Interviewer: The target is a protein containing a HicB-like antitoxin domain, and the binder is a nanobody.

Target sequence: MRFTAVITKEGKWYIAHCVELGVVSQGRTIEEAQANLKEAVELYIESFGREDLPESSCEVILYPFEVAI

Starting nanobody: QVQLQESGGGLVQAGGSLTLSCAVSGLSLRGLGVGWFRQAPGKEREFVAAINARDGSTYYTDSVKGRFTISRDNAKNTVFLQMNSLKPEDTAVYYCAALPGYLEGFYDRESYYNYWGQGTQVTVSS

In silico complex, binder last:
């Protein structure tokens, strides 16, 4: 099953967000944040009962846009 | 459906104690960070305490350190906030919130919490 991580840098931390599930994790490197996010997503999916798994219906589109300021 | 239900609020005299409970249904507490937030009338909601999903580390805002204790019971799928030495300034609606994942430095950011309870009123009389 495939998921999408969006990673932002906040101070010295990289914060990884799983867009489809709303799971969050962090690391001191991009690689650490991604690995920690993977672990957190696996636990989150496991934490549902078999019959209570969230439906997978999300298509993720990352669309940069500009505004005049 | 994932639901968080707070209980244990009420009226208490200053110096007294209350225990708040946050029962989680539809999702196992494993892998969830849980936090308590509170909102006094006319104020912004503020962080009180959190317990980390990874290692069970606890975090407290300065004004409650030494008085409040957050804990979890995975078998009951419930998080507790033990509130001792209560002050009138602790009067607020207390909200339980949960985030899937692991945070160390950002446990006080409301935007990271996916699930929220309805709140329970705590009133501390002088």

Where do they meet?

Designer: At a site combining the target's strand residues, including E10, W13 and V23 to Q26, with a helical face from N36 to F48. The nanobody's CDR3 loop runs along the strands, while CDR1 and CDR2 reach the helix. All structures and outcomes here are computed predictions, with nothing measured experimentally. Numbering is sequential along each chain and follows no antibody scheme.

Interviewer: Call the best design so far the template. What do G101A and F106Y in CDR3 do?

Designer: That mutant ranks worse. G101 only grazes the target, while F106 rests against target E10, W13 and I15. Both mutations add bulk, but the mutant has no reliable pose to show which is responsible.

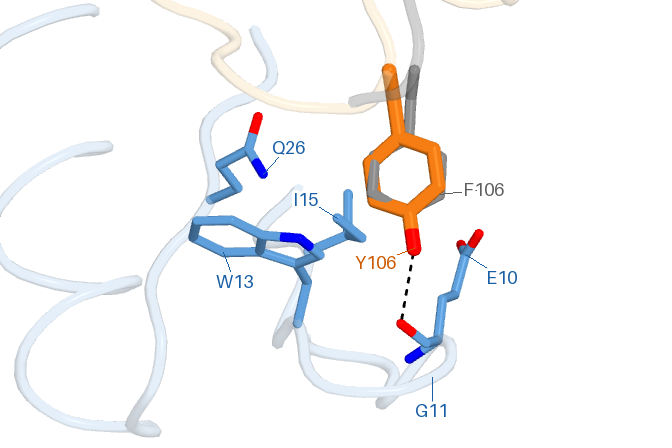
F106Y near target E10, W13 and I15, with the old side chain gray, the new one orange and target residues blue. The close-ups each come from a single predicted structure, whose polar contacts are dashed; the text follows the consensus of the predictions, so the two can differ.

Interviewer: And E104K with Y112I, also in CDR3?

Designer: It ranks worse too. In the template, E104 hydrogen-bonds through its backbone to target Q26, and Y112 bonds to target E10 while touching H17 and V24. Isoleucine lacks tyrosine's hydroxyl, a possible cost, though the mutant's placement is uncertain.

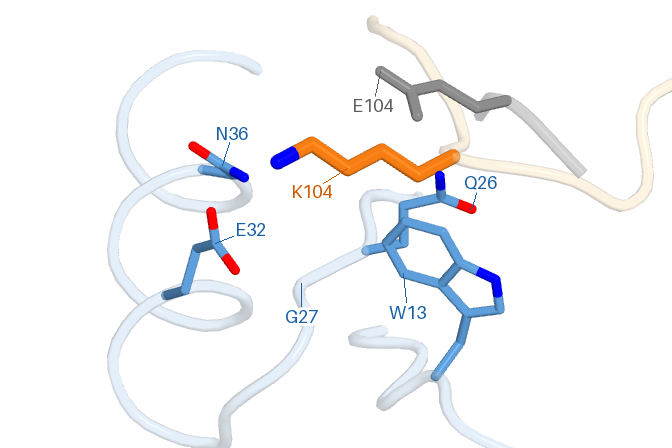
E104K laid onto the template's pose, near target W13, Q26 and N36.

Interviewer: What about P100L and F106S in the same loop?

Designer: The pair ranks worse. P100 sits against target V23 and Y44 and pairs its backbone with V24. Leucine may loosen the loop, and serine gives up F106's broad nonpolar surface, but no dependable pose supports either explanation.

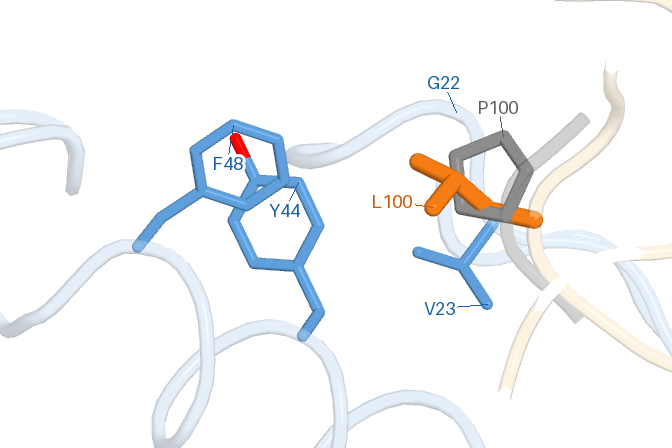
P100L beside target V23, Y44 and F48.

Interviewer: How do Y102W and E104F in CDR3 fare?

Designer: They rank better, and both enter the template. W102 keeps tyrosine's backbone bond to target V24 and its contact with A40, adding hydrogen bonds to S25 and packing against E39. F104 retains the bond to target Q26 and now meets W13. Binder G105 also bonds to target Q26, while binder N114 loses its bond to target G22. The larger rings plausibly cover the site more fully, though neither earns credit alone.

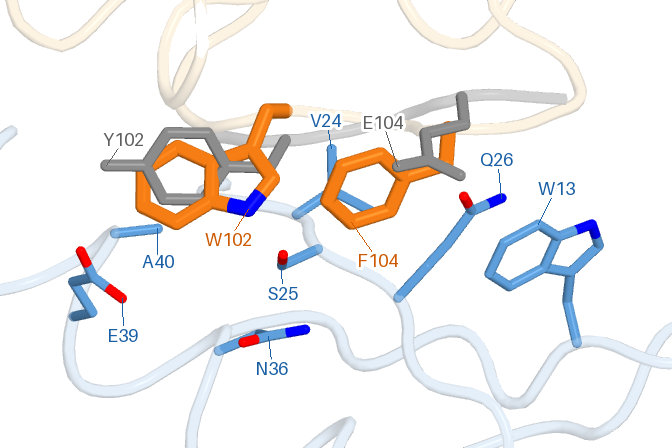
Y102W and E104F among target W13, S25, Q26, E39 and A40.

Interviewer: Suppose CDR3 takes L99Y, P100K and Y112R.

Designer: Then it ranks worse. Y99 lies more fully against target V24 than leucine does, and K100 adds hydrogen bonds to target Y44 and the L21 backbone. R112 trades packing on target H17 and V24 for a salt bridge to E10. Meanwhile, CDR1 loses contacts with target S47, and binder Y115 loses its bond to target Y44. The losses may outweigh the gains.

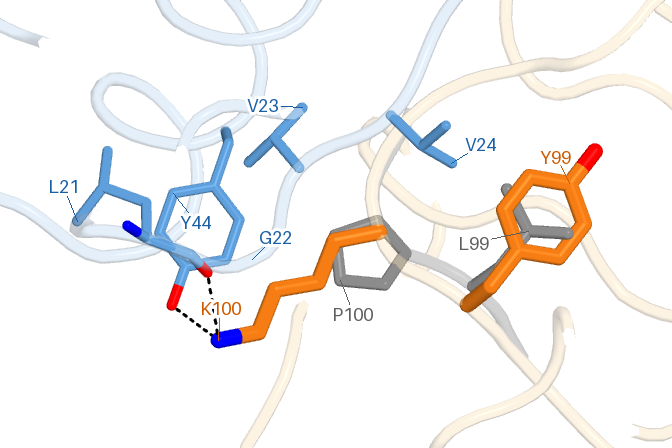
P100K and L99Y near target L21, V24 and Y44.

Interviewer: And just P100K and Y112R?

Designer: That ranks far worse than the template, with no trustworthy pose. It differs from the previous mutant only in lacking L99Y, so tyrosine appears helpful in this background, perhaps by covering target V24.

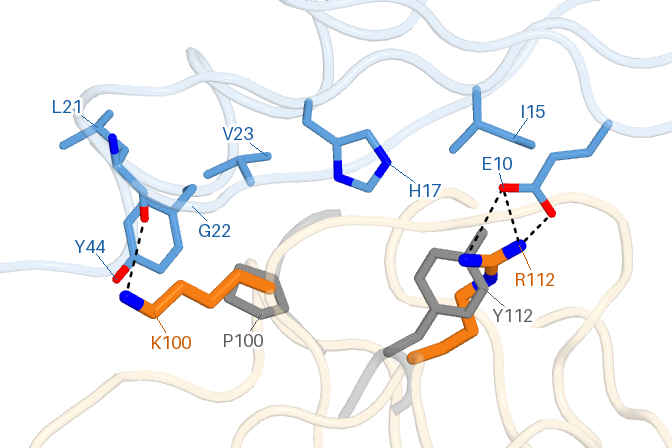
P100K and Y112R near target E10, H17, L21 and Y44.

Interviewer: What happens with W102F and F104S in CDR3?

Designer: The mutant ranks about level, so the template stays. F102 loses tryptophan's side-chain bond to target S25 but keeps the backbone bonds and reaches L43. S104 exchanges packing on target W13 for another hydrogen bond to Q26. These particular rings seem replaceable when the backbone pairing survives.

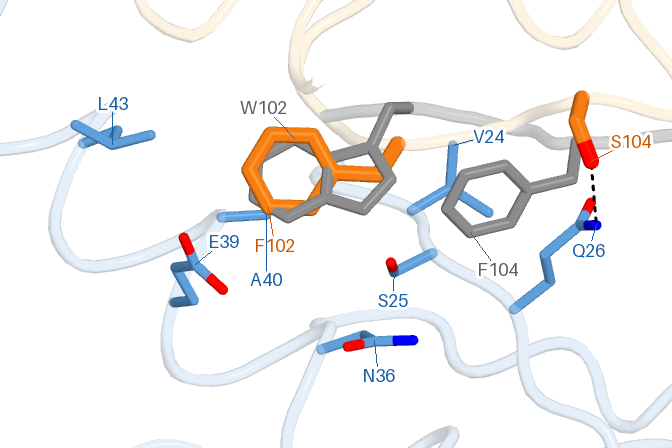
W102F and F104S beside target S25, Q26 and L43.

Interviewer: How about G26R and G31A in CDR1, with P100K and F106L in CDR3?

Designer: This set ranks better and becomes the template. K100 preserves proline's contacts, adds packing on target G22 and bonds to the L21 backbone; lysine's long carbon chain and terminal amine suit that double role. A31 touches target Y44, while R26, like the glycine, only brushes target F48. L106 keeps target E10 and W13 but lets go of I15, and binder S28 loses target S47. Lysine also appears in two mutants that rank worse, so its partner there, Y112R, may be the liability.

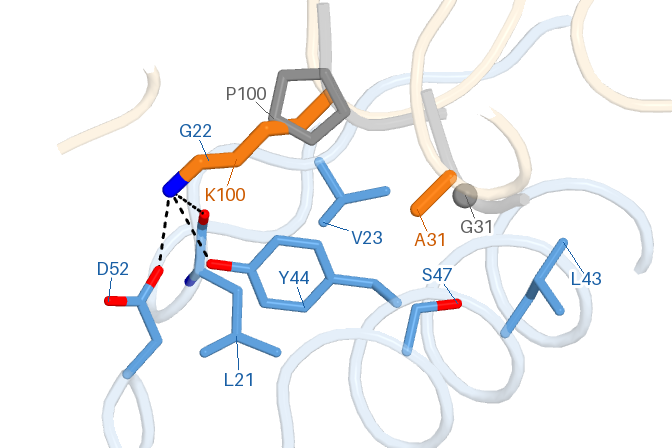
P100K and G31A near target L21, G22, L43 and Y44.

Interviewer: What comes of R30F in CDR1 and R109P in CDR3?

Designer: A mutant that ranks worse. F30 makes less contact with target L43 than arginine does, and P109 loses the salt bridge to target E10. Either could matter, and a more hydrophobic residue does not necessarily pack better.

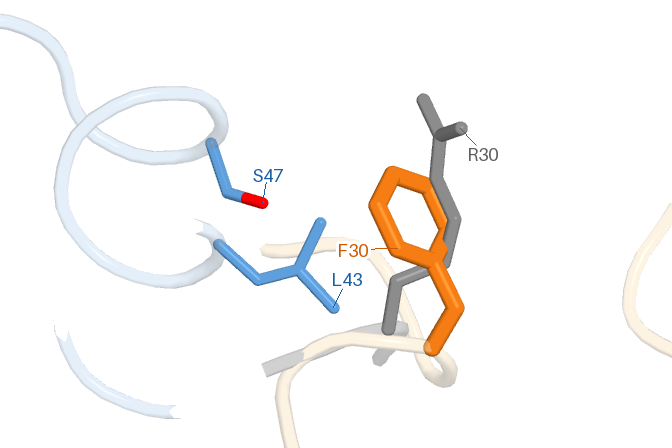
R30F beside target L43 and S47.

Interviewer: And R30Y in CDR1, with G101Y, W102F and G105W in CDR3?

Designer: Those rank far worse, and the nanobody cannot be placed with confidence. Both glycines lie in the stretch whose backbone bonds to target V24 through Q26. Large rings could crowd or reshape it, which seems a likelier cause than W102F, tolerated earlier alongside F104S.

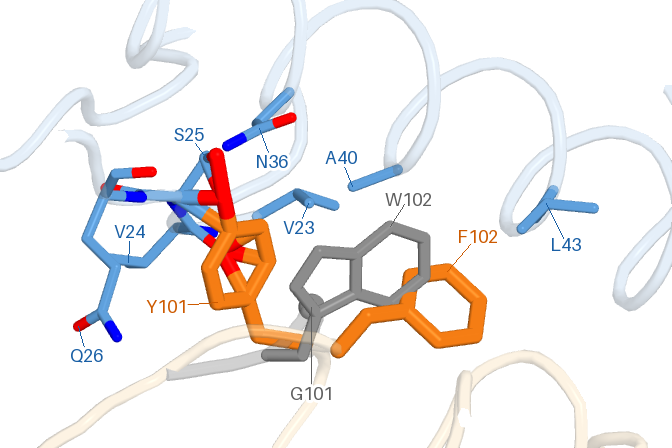
W102F and G101Y near target V23, V24, S25 and A40.

Interviewer: Take R26M, R54N, G101I and G105F, across all three loops.

Designer: Again the mutant ranks far worse, without a credible pose. The same glycines gain bulk, and CDR2 gives up R54, which hydrogen-bonds to target N36 and pairs with E39. Their effects cannot be separated.

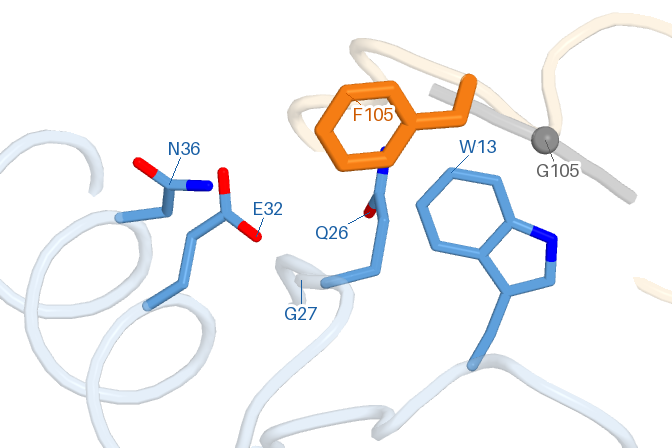
G105F near target W13, Q26 and N36.

Interviewer: What of L27T and A31R in CDR1, plus L99P and R109Q in CDR3?

Designer: Together they rank far worse. In the template, L27 and A31 lean on the target helix around Y44, L99 covers target V24, and R109 pairs with target E10. The new contacts are uncertain, but altered packing, a constrained backbone and the lost salt bridge are all plausible costs.

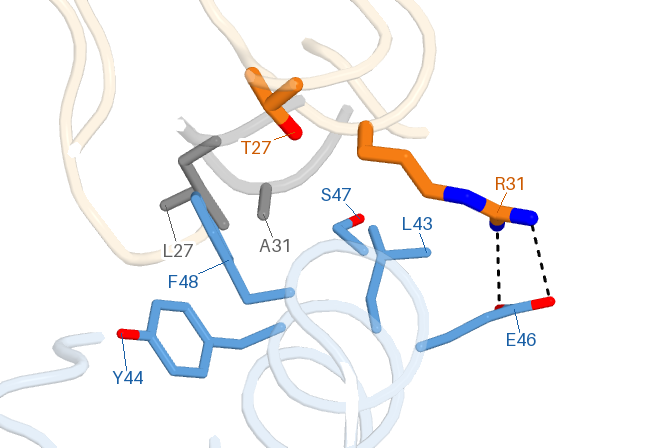
A31R and L27T beside target L43, Y44, S47 and F48.

Interviewer: Where do L99K and L106Y in CDR3 land?

Designer: They rank far worse. K99 still touches target V24, and Y106 keeps leucine's contacts while adding target I15 and a bond to the E10 backbone. The contacts do not explain the drop.

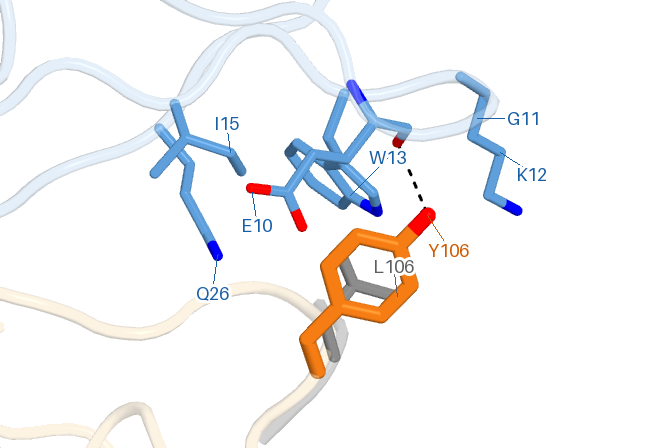
L106Y among target E10, W13 and I15.

Interviewer: And R54N in CDR2 with R109Y in CDR3?

Designer: This one ranks worse. The salt bridges to target E39 and E10 disappear, as does the bond to N36, and the neutral replacements scarcely reach those acids. That suggests charge pairing is useful here.

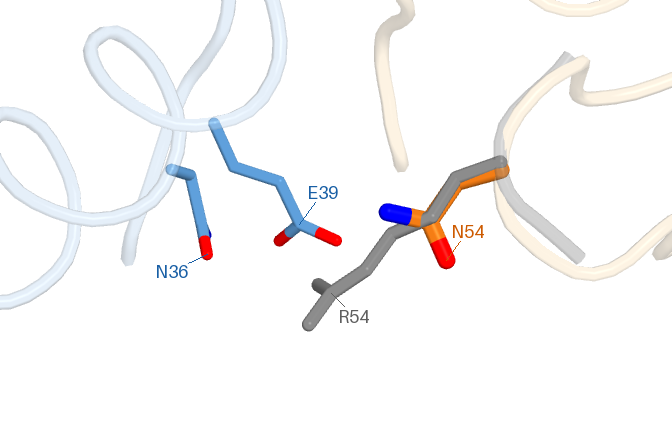
R54N beside target N36 and E39.

Interviewer: What follows from R26Y in CDR1, with L99I, K100F and F104R in CDR3?

Designer: The mutant ranks far worse and has no well-defined pose. Phenylalanine cannot supply lysine's bond to target L21, and arginine puts a charge where F104 rests on target W13, Q26 and N36. Either might contribute.

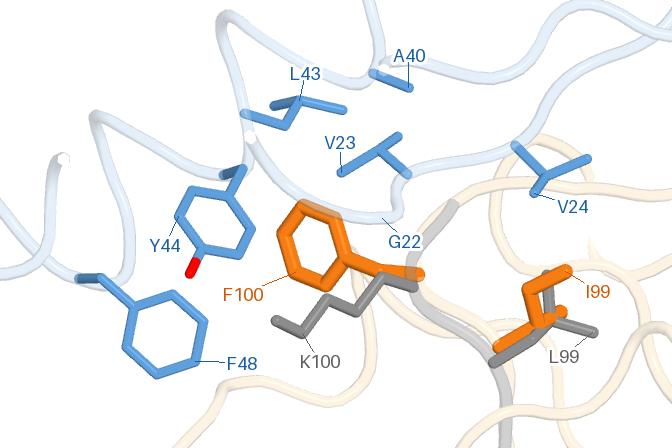
K100F and L99I near target G22, V23, V24 and Y44.

Interviewer: What if CDR2 takes R54K while CDR3 reverts through K100P and F104E?

Designer: It ranks worse. K54 stays positive but hardly reaches target N36 and E39, so arginine's length and forked tip may matter. P100 loses the bond to target L21, and E104 loses the ring's packing. A new salt bridge from binder R26 to target D52 apparently does not compensate.

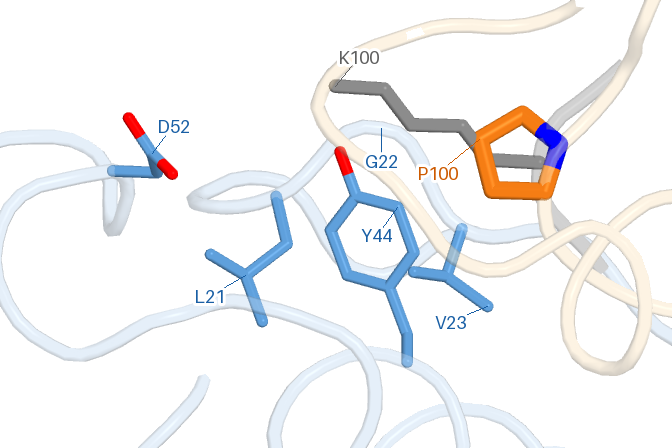
K100P near target L21, V23, Y44 and D52.

Interviewer: And A53G in CDR2, with L99Y and S111I in CDR3?

Designer: That mutant ranks better, and all three mutations carry forward. Positions 53 and 111 make no lasting target contact before or after, and Y99 covers target V24 as leucine does. Binder Y112 regains target H17, while binder F104 loses target N36. The earlier comparison hints at a benefit from tyrosine, but these contacts leave the cause open.

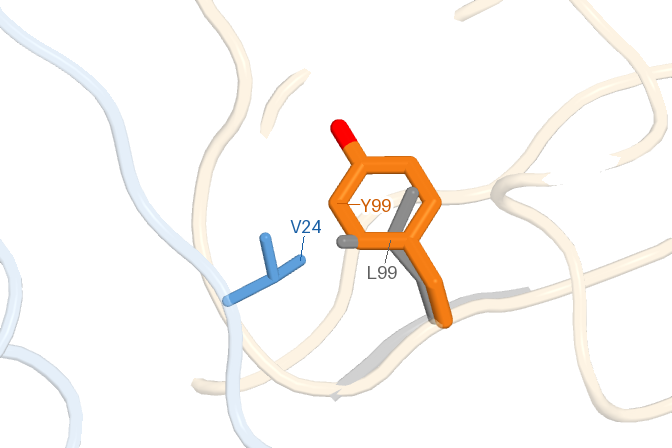
L99Y beside target V24.

Interviewer: Which design is best overall?

Designer: That one, carrying G26R, G31A, A53G, L99Y, P100K, Y102W, E104F, F106L and S111I. It ranks far better than the start, although its predicted interface is only moderately confident.

Final sequence: QVQLQESGGGLVQAGGSLTLSCAVSRLSLRALGVGWFRQAPGKEREFVAAINGRDGSTYYTDSVKGRFTISRDNAKNTVFLQMNSLKPEDTAVYYCAAYKGWLFGLYDREIYYNYWGQGTQVTVSS

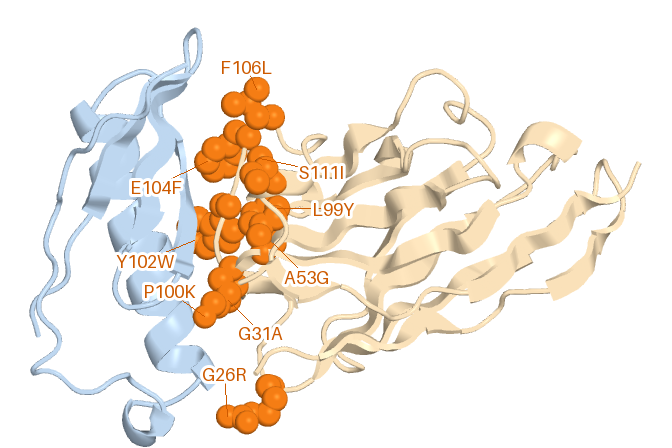
The final complex, with the target pale blue, the binder pale orange and side chains that differ from the start as orange spheres.

Interviewer: So what does this target want from a binder?

Designer: The predictions favor a CDR3 whose backbone, at 100, 102, 104 and 105, hydrogen-bonds along target V24 to Q26. Around that, they favor tyrosine at 99 over target V24, an aromatic ring at 102 against the target helix, and phenylalanine at 104 and leucine at 106 beside target W13, though serine at 104 is tolerated alongside F102. Lysine at 100, reaching the target's L21 backbone, features in the best designs, which also keep Y112.

At the edges, they favor arginines at 54 and 109 facing target E39 and E10, with binder L27, R30 and a small residue at 31 against the helix. They disfavor bulk at glycines 101 and 105, losing those salt bridges, and replacing Y112. Since the mutations come in groups, these preferences are inferences about combinations, and less certain for any single position.